Biochemist: The target is a DUF402 domain-containing protein from Mycobacteriales, possibly just one domain of it, and the binder is an 83-residue minibinder.

Target sequence: MTNTDNKGFVRPVLEYRATEYGLYMSRTADHPRFSHLETWLLPSLGLRANIFHFTAGHRVRQRLYLDVGRFHGPDDHGRWHALDWYLDLIDVPGTPLELIDVDELFDAHAAGLVSTAEATDAVAIAVRALTGAAITGGIQTWLDSQAGEPLTWLDRP

Starting binder: DRQALIRRLLELSQEFKKWARAEFMPPDDDGEGPYEEIGKVIIDTPEALIYRMRFRRPATGETVTAELILSADGEARTRETRN

Computed backbone of the complex, before any changes:
């Protein structure tokens, strides 16, 4: 299993796990400061949750980086599909979950990259996540409740 | 076509911003604390479109400028400057 990184290089997938609520994937990165990326695609939530790992033994997961978008799969060929809708949510422990890049969603809409209906959905997804995190006391707690079990991440000390 | 170039920049910037934020904003073990993102702007010149992000470490005042540069001919590159 491989994945294409931001430079177009195909990378080996370290782990791939499909579940009823989403797809877990980890892959290597060709970057001097990053070793690998962990991702949960969560189609019913419209979210992709990421953890970036640094080289030189960074062991502490500091934050989740969430993409808002449309995610679905598997299709008839076992493939999963992702469409990034520009809005992101950043989780820093001890601080409220933060929605960022609202300006980019509007720029993308003006440029014809997202429709009004898609932009509306992106905002609704972001608001649902913000509200869920606030009510449950944290984005990770909320994600676990929506999955019906704790989401599993690699722990490589 | 300038509009096509803008659309291309917006598409390329989606991955670029994630790597930049992941690199600079997490807390780390060096004791100086994380950078804060202090600015993001698209700069439009005849020669290029530039997606520029700026980060500042409050404890030291150090800044980093990370840029995705899309030249008028469609070639993309990145640049990082520390101060």
């Amino acid at each position: 299993m491989t994945n294409t990184d931001n430079k177009g290089f195909v990378r080996p997938v370290l782990e791939y796990r499909a579940t009823e609520y989403g797809l877990y994937m980890s892959r290597t990165a060709d970057h001097p400061r990053f070793s690998h990326l962990e991702t949960w695609l969560l189609p019913s939530l419209g979210l992709r949750a990421n953890i970036f790992h640094f080289t030189a033994g960074h062991r502490v997961r500091q934050r989740l980086y969430l993409d808002v978008g449309r995610f679905h799969g598997p299709d008839d060929h076992g493939r999963w599909h992702a469409l990034d809708w520009y809005l992101d949510l950043i989780d820093v422990p001890g601080t409220p979950l933060e929605l960022i890049d609202v300006d980019e969603l509007f720029d993308a809409h003006a440029a014809g990259l997202v429709s009004t209906a898609e932009a509306t959905d992106a905002v609704a997804i972001a608001v649902r996540a913000l509200t869920g995190a606030a009510i449950t006391g944290g984005i990770q707690t909320w994600l676990d409740s929506q999955a019906g079990e704790p989401l599993t991440w690699l722990d490589r000390p | 076509d300038r509009q096509a170039l803008i659309r291309r920049l917006l598409e390329l910037s989606q991955e670029f911003k994630k790597w930049a934020r992941a690199e600079f904003m997490p807390p780390d073990d060096d004791g100086e604390g994380p950078y804060e993102e202090i600015g993001k702007v698209i700069i439009d010149t005849p020669e290029a479109l530039i997606y520029r992000m700026r980060f500042r470490r409050p404890a030291t005042g150090e800044t980093v400028t990370a840029e995705l540069i899309l030249s008028a001919d469609g070639e993309a590159r990145t640049r990082e400057t520390r101060n």

Where do they meet?

Structural biologist: The binder lays its first helix across target strands and loops bearing F34, F52, F54, Y65, D67, D84 and D88, and also reaches the stretch from D101 to L113. Every structure and binding effect we discuss is computed, not measured. Each round is compared with the reference, the best design so far.

Biochemist: We begin with R21→Y and M25→L. The binder's R21 forms salt bridges with target D88 and D101, hydrogen-bonds to Y65 and touches I100, while M25 only grazes target R63. What happens?

Structural biologist: Predicted affinity is far lower, and the variant has no reliable placement on the target. I suspect the lost arginine charge, though this pair cannot separate the mutations.

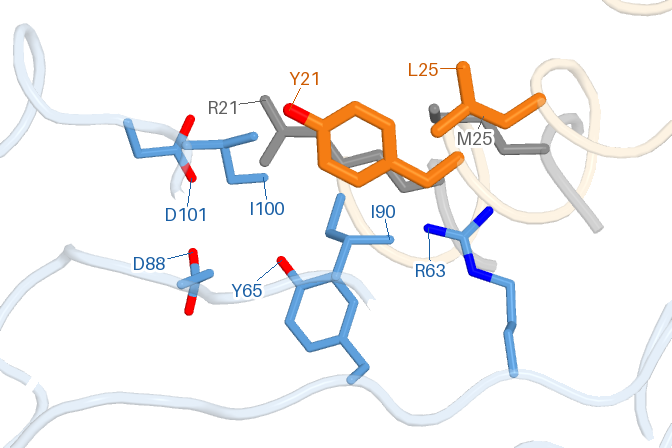
R21→Y and M25→L near target R63, Y65, D88 and D101, with old side chains gray, new ones orange and target residues blue. In every panel, a dashed line is a polar contact in that particular model; some don't hold up in repeat predictions, and the text doesn't count them.

Biochemist: And R21→Y alone?

Structural biologist: Again a large predicted loss with an uncertain pose, so this mutation is enough by itself. Tyrosine can hydrogen-bond, but cannot balance the charges of target D88 and D101, which probably matters here.

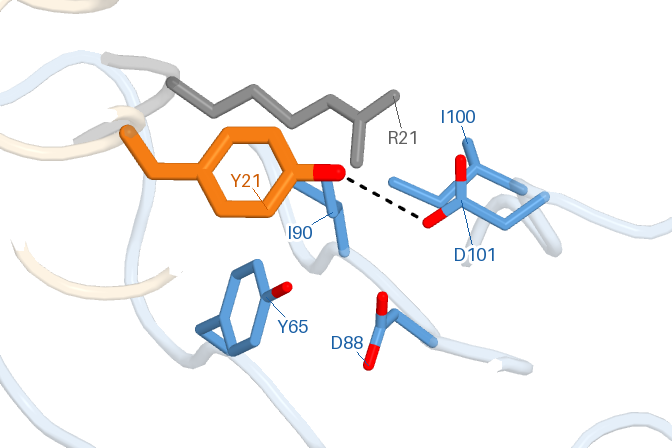
R21→Y beside target Y65, D88, I100 and D101.

Biochemist: Next are R7→N and K40→R. The binder's R7 rests against target A111 and L113, and K40, on its first strand, pairs with target D101, D103 and E104.

Structural biologist: This comes out far behind in the prediction, with no trustworthy pose to inspect. Asparagine may be too short, or arginine's broad tip may fit poorly despite keeping the charge. Either could be responsible.

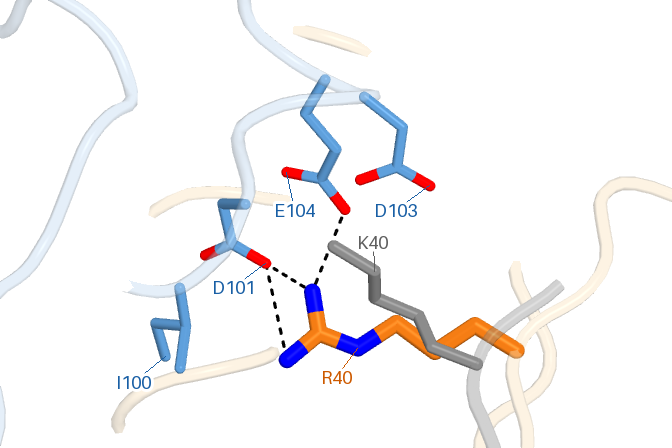
K40→R near target D101, D103 and E104.

Biochemist: What about L10→A with K18→D? The binder's L10 touches target D107 and L113. K18 lies against target Y65 and forms salt bridges with D67 and D84, although the positive R48 is close.

Structural biologist: The variant is expected to be a much weaker binder, and its position is unresolved. Aspartate would face acidic neighbours and alanine offers less packing surface, so both may contribute.

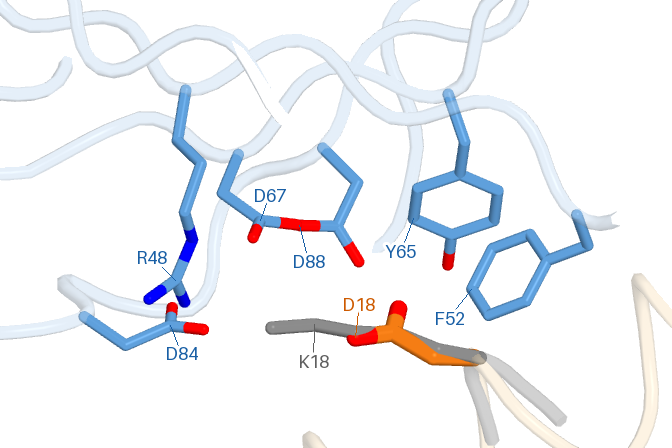
K18→D, with the variant laid onto the earlier design's pose, near target R48, Y65, D67 and D84.

Biochemist: Now E11→N and W19→F, both on the binder's first helix. E11 touches target L113, and W19 sits against target A29, F34 and F52.

Structural biologist: That brings a predicted gain, and both mutations enter the reference. N11 has no steady partner here. F19 keeps target F34 and F52 and exchanges A29 for H31 and L37, while binder D29 now meets target H58. The smaller ring may fit this hydrophobic patch better, but its effect is not isolated.

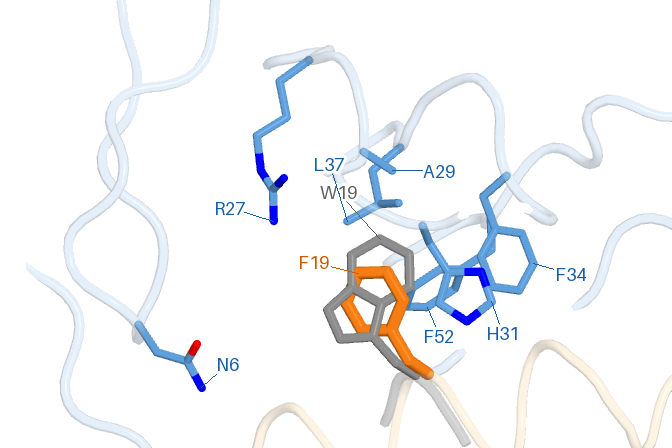
W19→F among target A29, H31, F34, L37 and F52.

Biochemist: Then F19→Y at that same patch, with E23→Q? The binder's E23 touches target F34, hydrogen-bonds to H31 and forms a salt bridge with R33.

Structural biologist: Predicted affinity is about the same, so the reference stays. Y19 keeps the ring's contacts and adds a hydrogen bond to the backbone of target D30. Q23 retains the bond to H31 but loses the salt bridge. Either both changes matter little, or they offset each other.

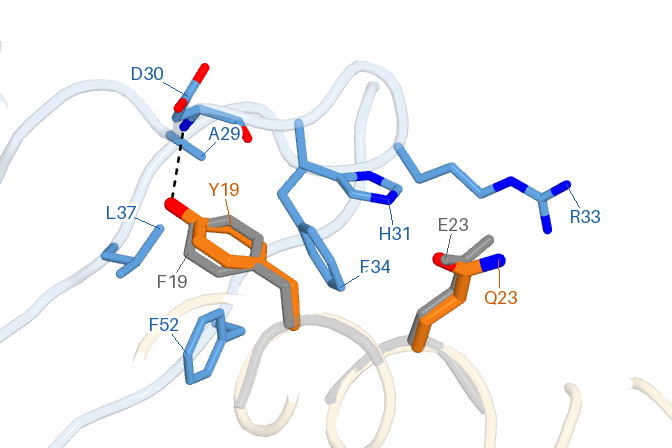
F19→Y and E23→Q near target D30, H31, R33, F34 and F52.

Biochemist: How about K17→R and M25→I? The binder's K17 hydrogen-bonds to the backbone of target Y86 and pairs with D88, D101 and E104. M25 just brushes target R63 and V92.

Structural biologist: Together they are expected to reduce affinity. R17 holds target D101 and E104 but loses D88 and the Y86 backbone, and binder R21 no longer packs against target Y65. I25 remains marginal. Lysine's compact tip may suit this spot better, though isoleucine could share the blame.

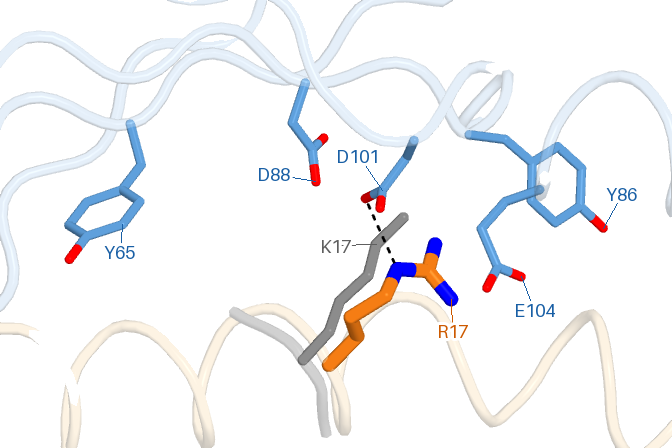
K17→R near target Y86, D88, D101 and E104.

Biochemist: And K17→E by itself, among those same acidic partners?

Structural biologist: The predicted loss is large, and no dependable complex emerges. Reversing the charge presumably turns attraction to target D88, D101 and E104 into repulsion.

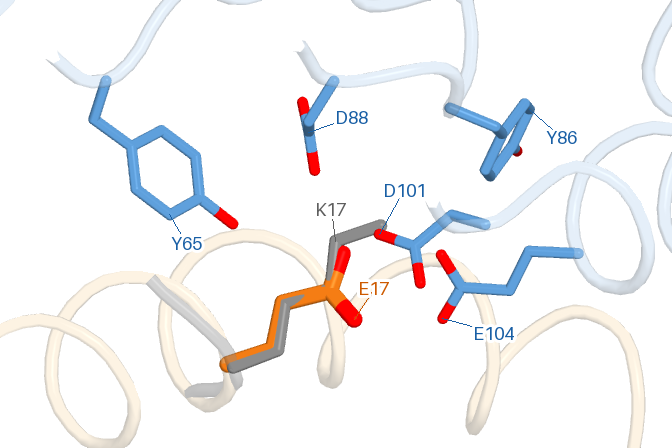
K17→E with target Y86, D88, D101 and E104.

Biochemist: Take P26→F, at the end of the binder's first helix. The proline touches only target F54.

Structural biologist: Predicted affinity is higher, and F26 joins the reference. The ring keeps target F54 and reaches R63, Y65 and I90, while its backbone hydrogen-bonds to R63. Binder P27 also settles against target F54. Phenylalanine likely covers hydrophobic surface that proline cannot reach.

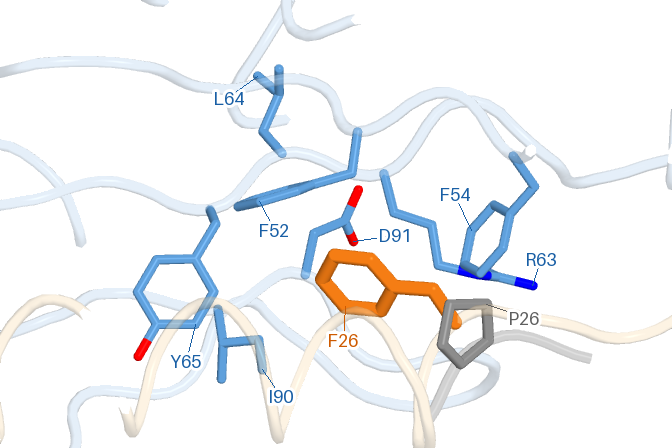
P26→F beside target F54, R63, Y65 and I90.

Biochemist: What if that ring gains a hydroxyl, F26→Y?

Structural biologist: It falls far behind in the prediction. Y26 leaves target F54, R63 and Y65 and lies against R61, Q62, I90 and V92, making a backbone hydrogen bond with R61. Binder M25 and D29 lose contacts too. That displacement may explain the loss in this background, without showing that tyrosine can never fit.

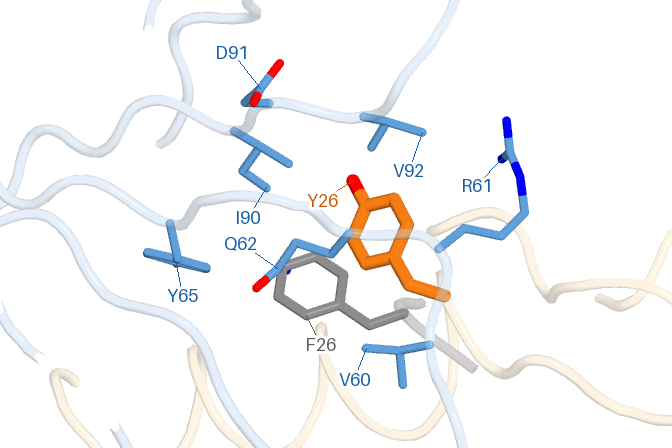
F26→Y near target R61, Q62, I90 and V92.

Biochemist: In the following binder loop, D28 forms salt bridges with target R61 and R63. What does D28→Y do?

Structural biologist: It is expected to be a weaker binder. Y28 only skims target V60, and binder F26 loses its backbone bond to target R63. A neutral ring probably makes a poor substitute for a carboxylate beside these arginines.

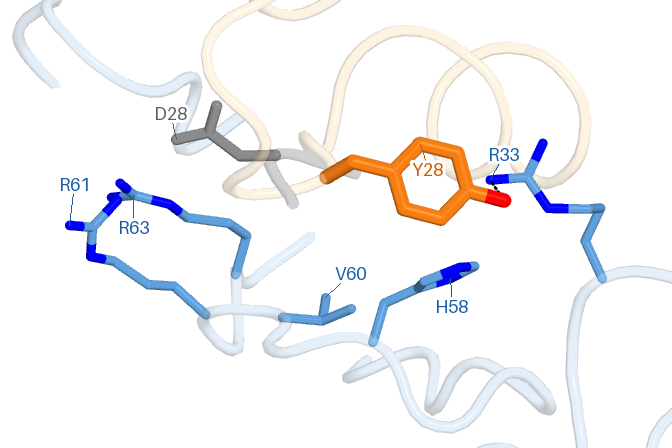
D28→Y near target V60, R61 and R63.

Biochemist: Now F19→L and K40→M. The binder's F19 touches target H31, F34, L37 and F52, and K40 pairs with target D101, D103 and E104.

Structural biologist: Predicted affinity is much lower. L19 no longer reaches target L37, and M40 touches E104 without any salt bridge. Losing the charge is a plausible cause, but so is the poorer filling of the hydrophobic patch.

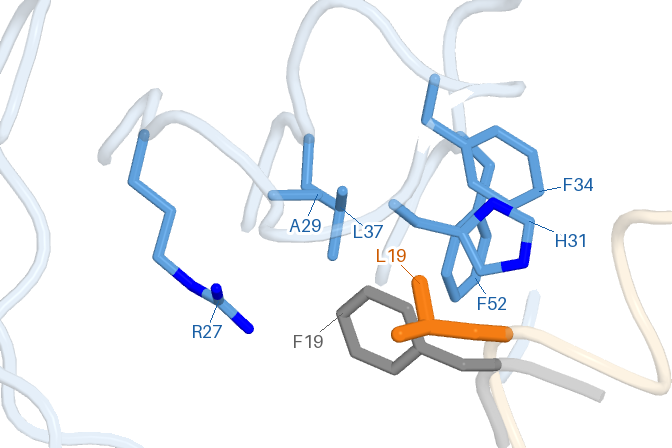
F19→L among target H31, F34, L37 and F52.

Biochemist: Next, N11→Q and E32→L. In the current reference, binder N11 hydrogen-bonds to target Y86, while E32 has no lasting contact with the target.

Structural biologist: The pair comes out ahead in the prediction, and both are carried forward. Q11 touches target L113, as the original glutamate did. L32 makes no steady contact, and binder F26 loses its backbone bond to target R63. Removing a negative charge might help near an acidic site, but the contacts do not really explain the gain.

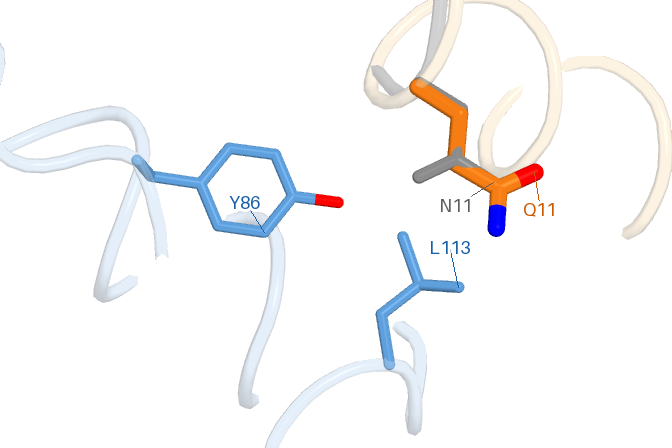
N11→Q with target Y86 and L113.

Biochemist: F26→Y comes up again on this new reference, where the phenylalanine still touches target F54, R63, Y65 and I90.

Structural biologist: This time predicted affinity is essentially unchanged, and F26 stays. Y26 remains against target F54 and R63, though it loses Y65 and I90. Tyrosine's effect seems to depend on the background or the modelled pose, so the earlier loss cannot be a simple ban on a hydroxyl.

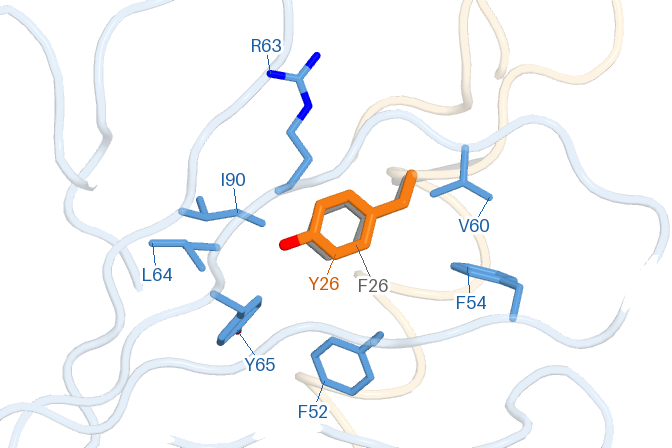
F26→Y near target F54, R63, Y65 and I90.

Biochemist: What about Q14→Y with A22→L? The binder's Q14 touches target D84 and Y86 and hydrogen-bonds to the Y86 backbone. A22 sits against target F34 and F52.

Structural biologist: They are expected to reduce affinity sharply. Y14 trades target Y86 for hydrogen bonds to R48 and D67, and L22 adds Y65. Meanwhile binder R7 loses target A111, and binder L10 leaves target D107 and L113 for Y86. The added bulk at either position may shift the helix, outweighing the new contacts.

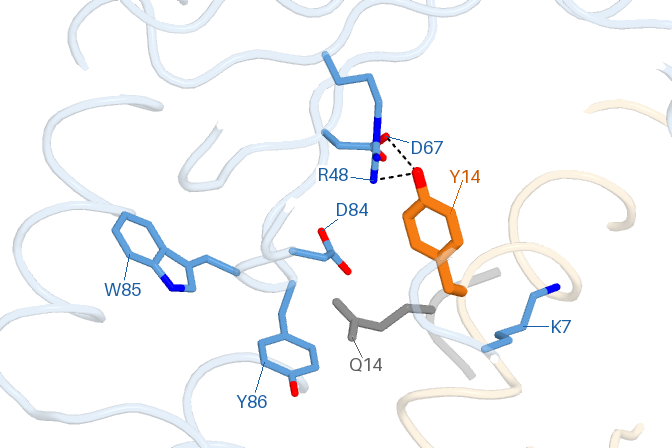
Q14→Y near target R48, D67, D84 and Y86.

Biochemist: Then E23→P and F26→W? The binder's E23 now leans on target R33 and F34, and F26 occupies the patch around target F54.

Structural biologist: That gives a predicted loss. P23 keeps those neighbours, and W26 even adds target P93 and a hydrogen bond to the D91 backbone. However, binder P27, D28 and D29 lose interactions with target F54, R59 and H58, respectively. Proline may distort the helix, or the larger ring may displace the loop.

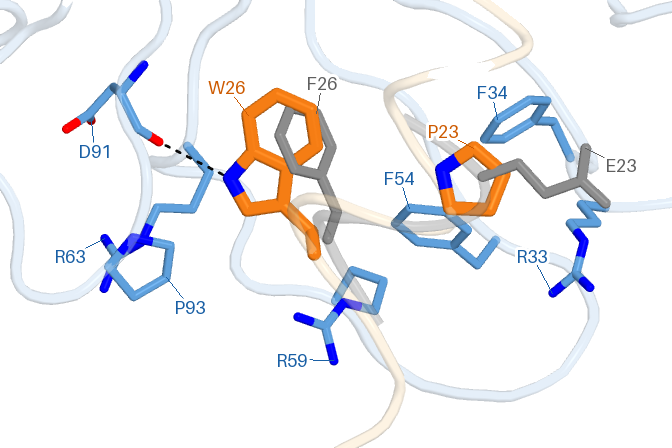
E23→P and F26→W near target R33, F34, F54, D91 and P93.

Biochemist: Consider D28→T and K40→D. The binder's D28 now makes a backbone hydrogen bond with target R59, and K40 retains its salt bridges to target D101, D103 and E104.

Structural biologist: The variant is expected to bind far more weakly. T28 has no steady contact, binder D29 loses its hydrogen bonds, and D40 places a negative charge beside the target's carboxylates. Repulsion is a likely contributor, although the loosened loop may also matter.

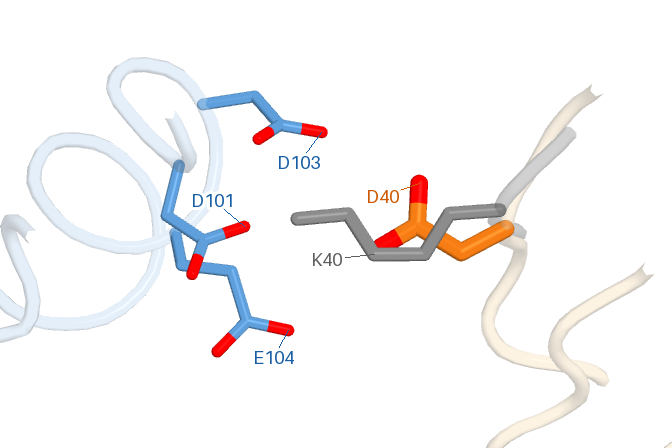
K40→D facing target D101, D103 and E104.

Biochemist: And Q14→E with D29→A? The binder's Q14 bonds to the backbone of target Y86, and D29 hydrogen-bonds to target H58 and the R59 backbone.

Structural biologist: Predicted affinity is lower. E14 loses the Y86 bond and sits near the like charges of target D67, D84 and D88, while binder K18 loses its salt bridge to target D84. A29 makes no lasting contact. Repulsion and lost loop bonds could each account for it.

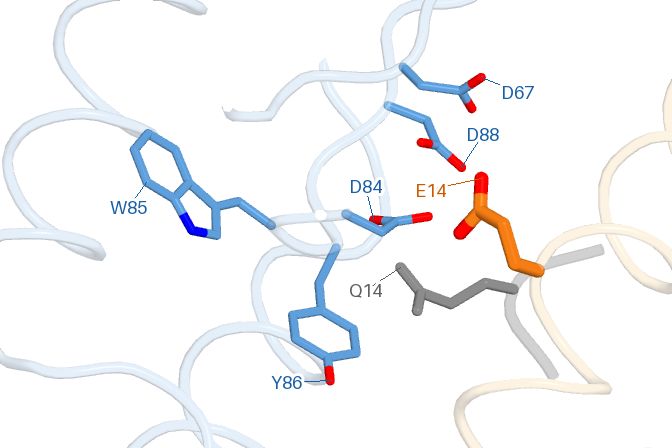
Q14→E near target D67, D84, Y86 and D88.

Biochemist: Which design is best overall?

Structural biologist: The one carrying E11→Q, W19→F, P26→F and E32→L relative to the start. Its predicted affinity is far higher than the starting binder's, and its interface is modelled with confidence.

Final binder: DRQALIRRLLQLSQEFKKFARAEFMFPDDDGLGPYEEIGKVIIDTPEALIYRMRFRRPATGETVTAELILSADGEARTRETRN

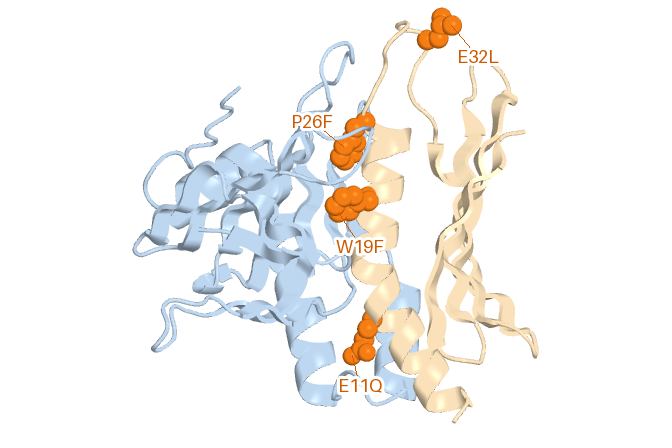
The whole final complex, with the target pale blue, the binder pale orange and side chains that differ from the start as orange spheres.

Biochemist: So what does this target want from a binder?

Structural biologist: The predictions favor positive side chains facing its acidic surface: binder K17 and R21 at target D88 and D101, K18 at D67 and D84, and K40 at D101, D103 and E104. The evidence is clearest for K17 and R21, each mutated alone.

They also favor aromatic rings on the hydrophobic patches: phenylalanine, or perhaps tyrosine, at binder position 19 against target F34, L37 and F52, and phenylalanine at 26 against target F54, Y65 and I90. Binder D28 and D29 offer polar contacts to the target loop from H58 to R63. Paired mutations tentatively support keeping a neutral Q14, a small A22, and R7 and L10 against target L113.

The modelled results argue against acidic residues at binder positions 14, 17, 18 and 40, against removing the charge at 21, and against assuming that arginine can replace lysine. Extra bulk also calls for caution, since new local contacts can accompany losses elsewhere and a lower predicted affinity.